Researcher: The target is a DUF3102 domain-containing protein from Rhizobium, with this sequence: MRQIHVEGVGIMRELTDWEMMRLNKLRGPNKAIAPMAFGLGMTYRQYRKLTPEQQRACWEASNDLTRPEGDMKLKRAR

The starting binder is a nanobody: QVQLVESGGGLVQAGDSLRLSCAASGRTSGIYLSGWFRQALGKEREFVAVINLSGGSTYYTDSVKGRFTISRDNAKNTVYLQMNSLKPEDTAVYYCARGFNIDPDLISRPMFWRYWGQGTQVTVSS

Predicted starting complex, target first:
Amino acid sequence: MRQIHVEGVGIMRELTDWEMMRLNKLRGPNKAIAPMAFGLGMTYRQYRKLTPEQQRACWEASNDLTRPEGDMKLKRAR
Amino acid sequence: QVQLVESGGGLVQAGDSLRLSCAASGRTSGIYLSGWFRQALGKEREFVAVINLSGGSTYYTDSVKGRFTISRDNAKNTVYLQMNSLKPEDTAVYYCARGFNIDPDLISRPMFWRYWGQGTQVTVSS
Repeated sequence: MRQIHVEGVGIMRELTDWEMMRLNKLRGPNKAIAPMAFGLGMTYRQYRKLTPEQQRACWEASNDLTRPEGDMKLKRAR
Repeated sequence: QVQLVESGGGLVQAGDSLRLSCAASGRTSGIYLSGWFRQALGKEREFVAVINLSGGSTYYTDSVKGRFTISRDNAKNTVYLQMNSLKPEDTAVYYCARGFNIDPDLISRPMFWRYWGQGTQVTVSS
């Protein structure tokens, strides 16, 4: 199970199929942050309290966890 | 687990056509969407096209509308990207992706797509 340490925030983990299907059923403004909140094990309220820089790092980590395993950028994230 | 393998990339001249293929294997339960992204050198992955695998509806990023066509062969579990009138700006690694149902306003965000291929290089010379 892939994961990325986000400095000052915690561990962002890869989402399961079940979690991805749950994201598809969300409605409203929390859907856009749900991948990061789920990956961090945070509530939406907790995630929104992170600084803009921290949220951007989480967004990048969530994107990076979708990269193919052979991608050099994902390997460097460790 | 779903594995995706792209093929059909290569070096072509501006104005030429290429057809990319994305063969899927493995468990496909609940997967609604197949799409293509591309990543040019020094840029982030950008959305190109999506097809709904059950209904066949499609959507394209503006820069490829009228030139690219996404299609499917459900019997072969394969999705295609027909790329016509290629331009140097289309040069990129092309990735196929598969996802569960994703809202249209989020389709361009890679984090919402569950499965990804390893990519195939397309290079268009002027």

How does it sit on the target?

Modeller: All structures and binding outcomes here are computed from modelled interfaces, not measured. Numbering runs sequentially along each chain, without an antibody scheme.

The binder's CDR3 loop lies across target helices. Its F100 rests on target M20, M21 and N24, its M111 on P35, M36, W59 and S62, and its F112 on K31, A32 and P35. Binder D103 and L106 meet target K31, while R114 and Y115 engage target D17. From the framework, Q39, E44, R45, Y95 and W116 contact the target between N63 and P68.

Researcher: Is the P110R variant a weaker or stronger partner for the target?

Modeller: Much weaker than the starting design, by prediction. Binder P110 only grazes target N63 and T66, yet with arginine there is no reliable bound arrangement. Proline restricts the backbone, so it may help shape CDR3.

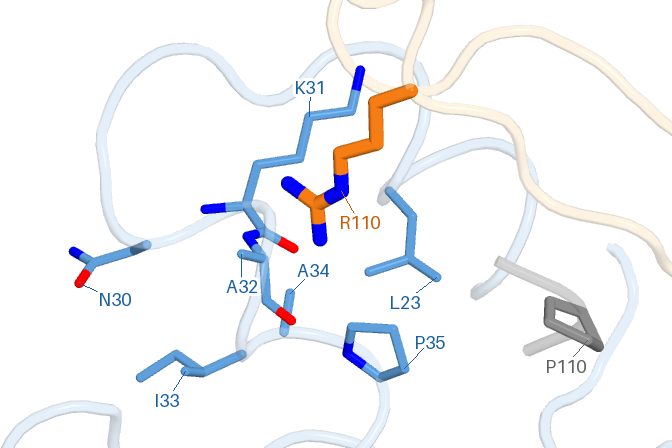
P110R overlaid on the earlier pose, with the old side chain gray, the new one orange and target residues, including K31, A32 and P35, blue. Only one of the repeated predictions is pictured each time, with dashes for its possible hydrogen bonds; the discussion ignores those that don't recur across predictions.

Researcher: Which better describes F100K, a stronger binder than the best design so far or a weaker one?

Modeller: A weaker one, in the prediction. The phenylalanine lies against target M20, M21 and N24, while the lysine design cannot be placed with confidence. A charged tip probably suits those greasy methionines poorly.

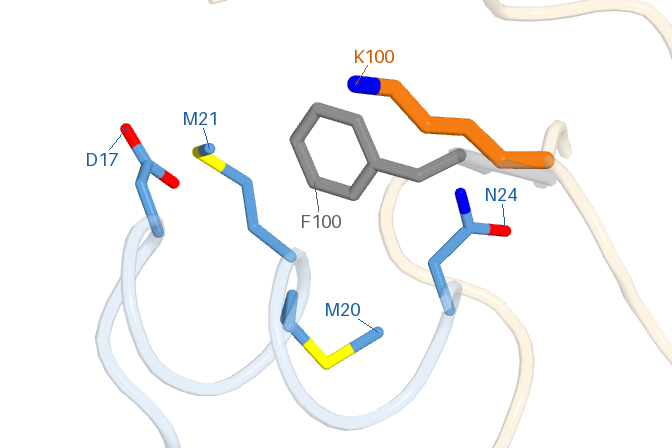
F100K beside target D17, M20, M21 and N24.

Researcher: How would you describe the impact of P110Q on binding?

Modeller: It is predicted to be strongly negative. Proline's light touch on target N63 and T66 gives way to an uncertain pose. Glutamine is neutral, so arginine's charge alone is unlikely to explain the trouble at this position.

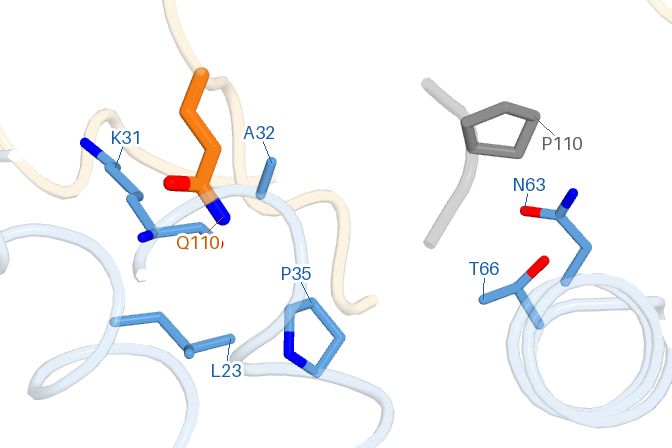
P110Q overlaid on the earlier pose, near target K31, P35, N63 and T66.

Researcher: How does L106Y compare in affinity with the best design so far?

Modeller: Its predicted affinity is far higher, and the mutation is carried forward. Leucine at this CDR3 position contacts target K31, whereas tyrosine covers both K31 and A32. The broad ring plausibly fits better over lysine's hydrocarbon stem and the small alanine. Elsewhere, binder R45 gains contacts with target T66, and M111 loses its packing against target S62.

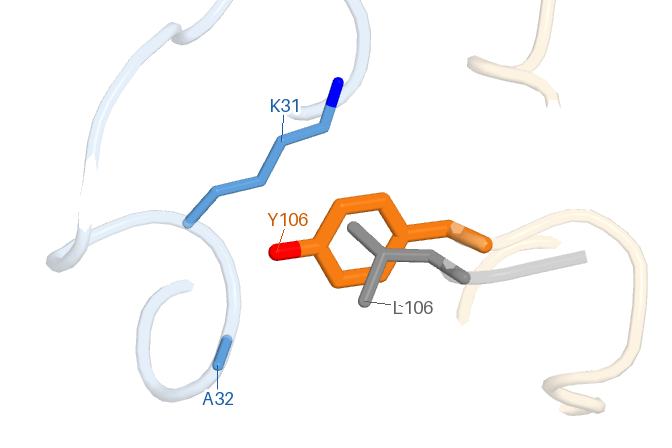
L106Y beside target K31 and A32.

Researcher: Would R114K compromise the binder's hold on the target?

Modeller: Unlikely; the modelled hold tightens, so R114K joins L106Y. In the preceding design, this CDR3 arginine forms salt bridges with target E14 and D17 and leans on M20. Lysine gives up E14 but keeps the D17 bridge and nestles against T16, D17 and M20. The closer fit may outweigh the lost charge pair.

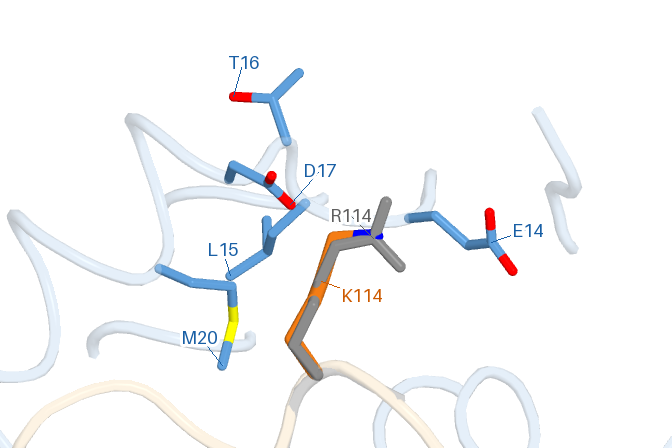
R114K among target E14, T16, D17 and M20.

Researcher: If P104R went into the binder, would the complex be more or less stable?

Modeller: More stable, as computed, and it is kept alongside L106Y/R114K. Neither proline nor arginine at this CDR3 position makes lasting contact with the target, and binder I102 loses its contact with target N24. The contacts do not explain the gain.

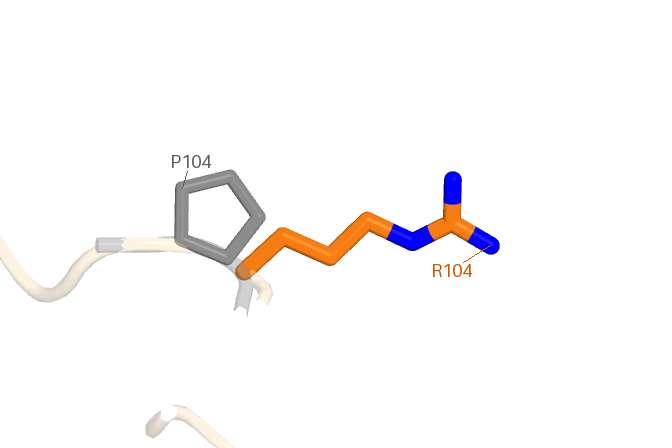
P104R, with no target residue near enough to be drawn.

Researcher: Does Y115N make a weaker or stronger partner?

Modeller: Weaker, the prediction suggests, so tyrosine stays. At the end of CDR3, Y115 both hydrogen-bonds to target D17 and rests against it. Asparagine keeps no steady contact, probably because it is too short. Binder M111 also loses target M36, and K114 loses target T16.

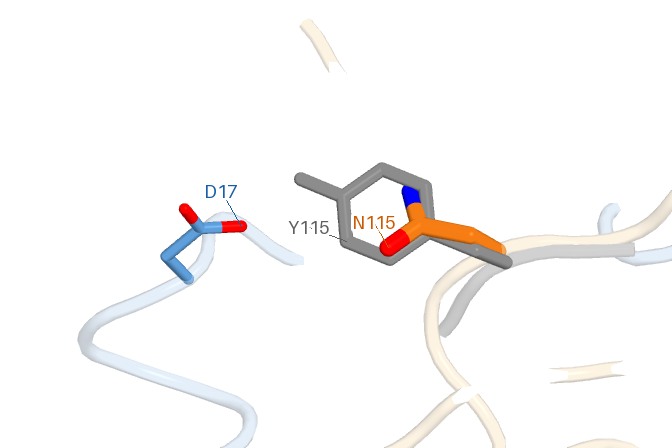
Y115N beside target D17.

Researcher: Is F112Y better described as a stronger or a weaker binder than the best design so far?

Modeller: Neither; it is predicted to bind about equally and is not adopted. Binder F112 now sits against target L23, K31 and P35. Tyrosine retains the L23 and P35 packing, hydrogen-bonds to the backbone of K31 and A32, and bonds to N24 through its own backbone. Binder R45 and M111 gain packing, but Y106 loses target A32. The additions may only repay the lost contacts and the cost of burying a hydroxyl.

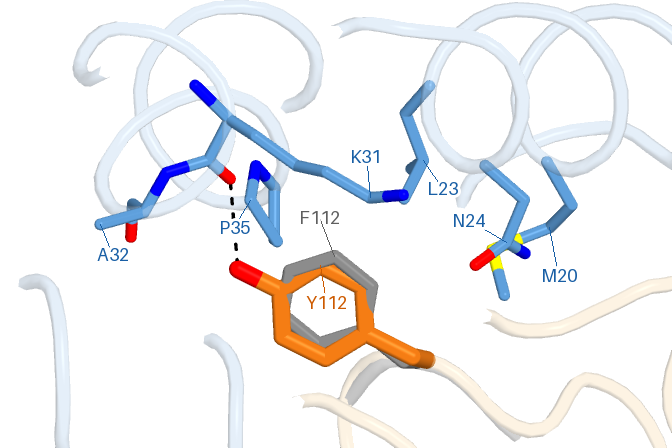
F112Y among target L23, N24, K31, A32 and P35.

Researcher: What impact does F112A have on binding?

Modeller: A strongly negative one is expected. Alanine merely brushes target M20 and N24, giving up the ring's contacts with L23, K31 and P35. The surrounding contacts shift too: binder D103 trades its salt bridge from target K31 to R27, and Y106 and M111 lose target A32 and M36, respectively. Since tyrosine is tolerated, aromatic bulk seems to be what matters.

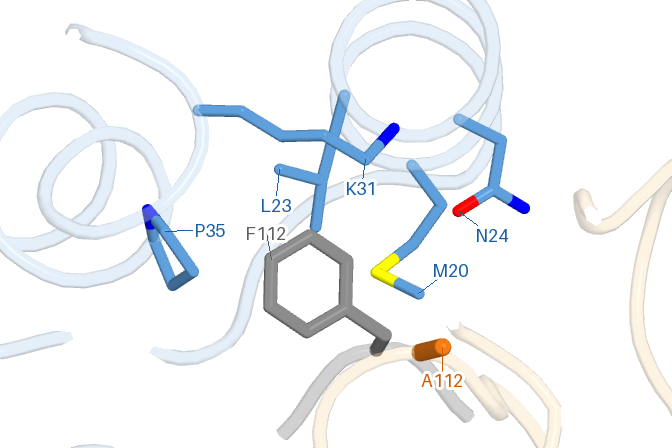
F112A with target M20, L23, N24, K31 and P35.

Researcher: How does the affinity of M111G compare with that of the best design so far?

Modeller: It falls far short in the prediction. Methionine reaches from CDR3 into a largely hydrophobic patch of target P35, M36, W59 and S62. Glycine offers only a backbone hydrogen bond to target N63. That bond, and a new one from binder R109 to the backbone of target A32, apparently cannot replace the side chain.

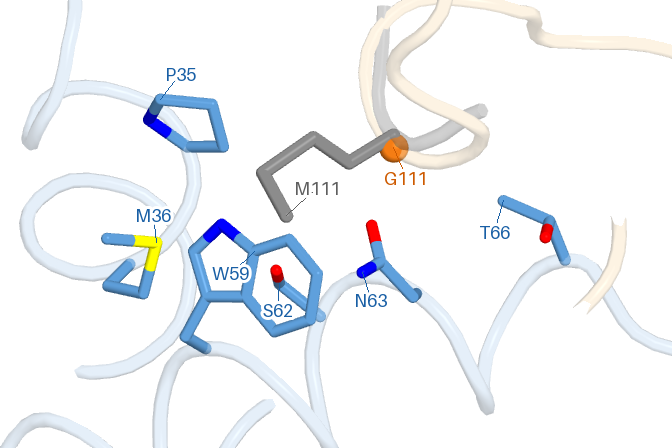
M111G with target P35, M36, W59, S62 and N63.

Researcher: Is F100L likely to compromise the binder's hold?

Modeller: Yes, the predicted hold is much looser. Binder F100 now contacts target D17, M20 and M21, and leucine keeps only the methionines. Binder K114 loses its packing on target T16 and D17, though it gains a bond to the L15 backbone, and framework E44 loses its salt bridge to target R67. Taken with F100K, this suggests that the site prefers a flat ring and that hydrophobicity alone is insufficient.

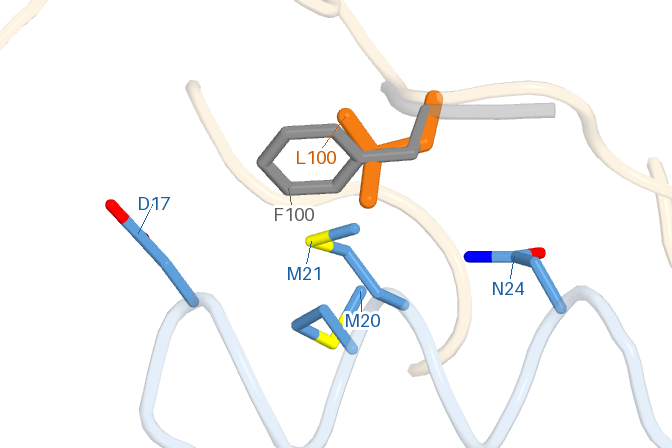
F100L beside target D17, M20, M21 and N24.

Researcher: With Y106L in the binder, would the complex be more or less stable?

Modeller: Far less stable, as modelled. Returning to leucine keeps target K31 but drops A32. New links from binder D103 to target R27 and from the M111 backbone to target N63 do not appear to compensate. Tyrosine's advantage thus persists with P104R/R114K present.

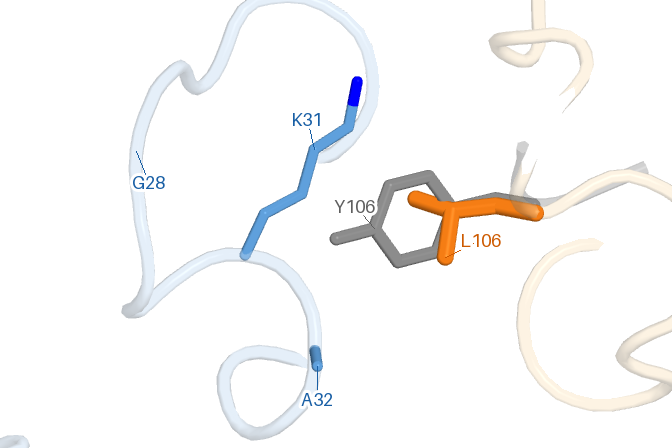
Y106L beside target G28, K31 and A32.

Researcher: Is the P110G design a weaker or stronger partner?

Modeller: Much weaker, it appears from the prediction. Proline's glancing contact with target N63 and T66 is again replaced by a pose that cannot be trusted. Glycine adds no bulk, so crowding cannot account for all the losses here. Like arginine and glutamine, it removes proline's backbone constraint, which may position the neighbouring binder M111 and F112.

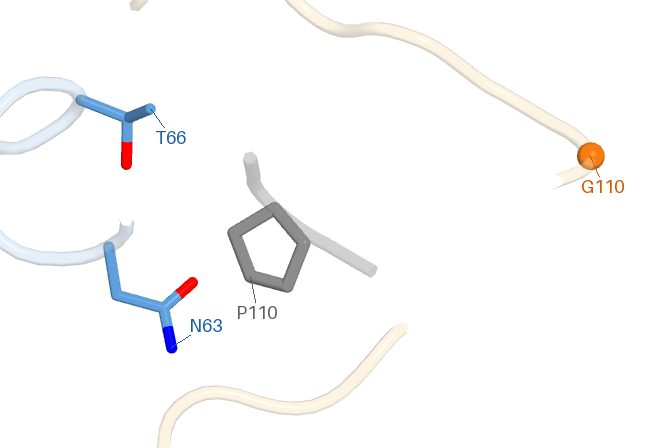
P110G overlaid on the earlier pose, near target N63 and T66.

Researcher: Which describes Y106K better, stronger or weaker than the best design so far?

Modeller: Far weaker, as predicted. Lysine touches target K31 and hydrogen-bonds to the L26 backbone, while binder D105 gains a salt bridge to K31. Like leucine, however, lysine misses target A32, which supports the idea that a ring spanning both K31 and A32 is valuable.

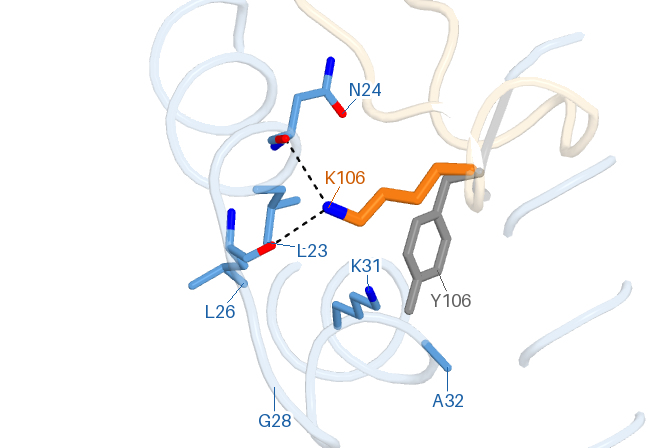
Y106K near target L26, G28, K31 and A32.

Researcher: How would you describe the impact of R109K on binding?

Modeller: Negligible, most likely; computed binding is about the same, and arginine is retained. This CDR3 residue only skims target A32, and lysine has no persistent contact. The swap preserves the charge and seems to have little to disturb.

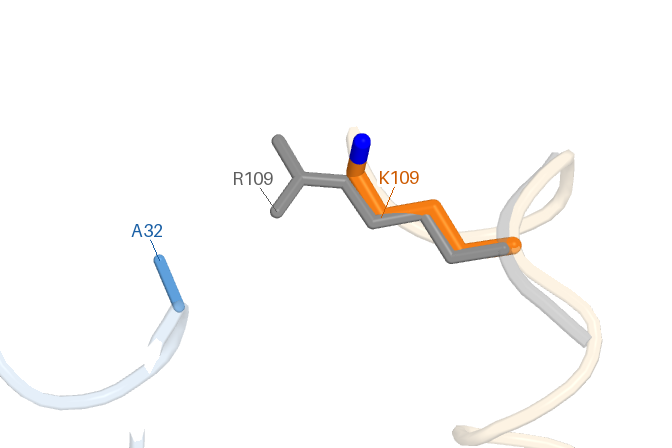
R109K near target A32.

Researcher: How does M111P compare with the best design so far in its affinity for the target?

Modeller: Its predicted affinity is far lower. Where methionine fills the patch at target P35, M36, W59 and S62, the proline design has no dependable placement. Proline, like glycine, lacks methionine's reach, and it may also distort the loop.

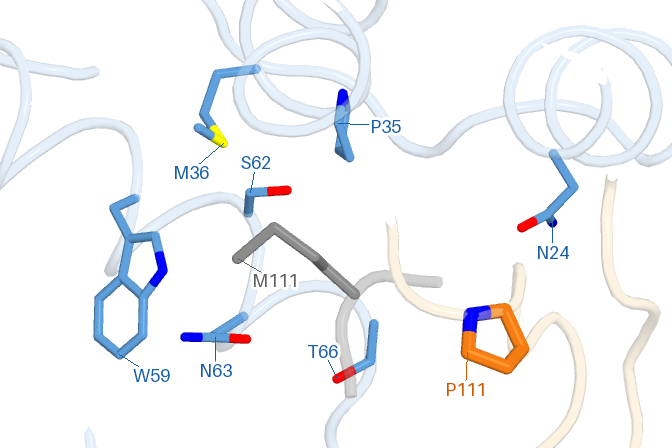
M111P overlaid on the earlier pose, near target P35, M36, W59 and S62.

Researcher: Which design is best overall?

Modeller: P104R/L106Y/R114K, which is predicted to bind far better than the starting design and has a confidently modelled interface. Its sequence is: QVQLVESGGGLVQAGDSLRLSCAASGRTSGIYLSGWFRQALGKEREFVAVINLSGGSTYYTDSVKGRFTISRDNAKNTVYLQMNSLKPEDTAVYYCARGFNIDRDYISRPMFWKYWGQGTQVTVSS

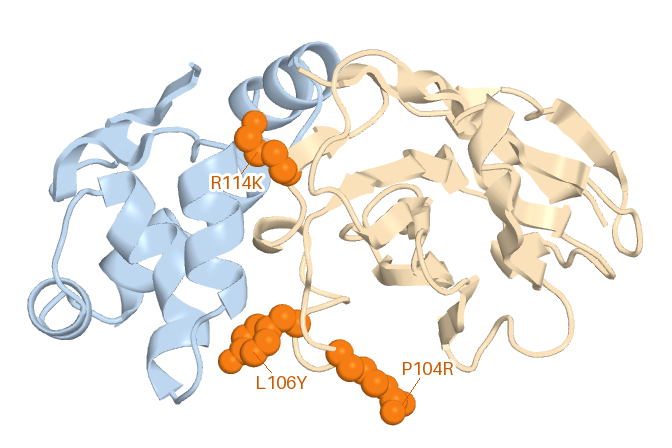
The whole final complex, with the target pale blue, the binder pale orange and the P104R/L106Y/R114K side chains as orange spheres.

Researcher: What does this target want from a binder?

Modeller: The predictions favor large side chains from CDR3 lying against the target helices. That means phenylalanine at binder position 100 on target M20 and M21, tyrosine at 106 across target K31 and A32, methionine at 111 reaching target P35, M36 and W59, and phenylalanine or tyrosine at 112 on target L23 and P35. Around target D17, they favor lysine over arginine at binder position 114, with tyrosine at 115.

They also favor proline at 110, probably for loop shape, and arginine at 104, for reasons the contacts do not reveal. Position 109 accepts arginine or lysine. The framework contacts around target T66, R67 and P68 appear in both the starting and final designs, but no mutation tests them directly. The predictions argue against replacing P110, shortening M111 or exchanging the contacting CDR3 rings for non-aromatic side chains, even when new hydrogen bonds or salt bridges appear in return.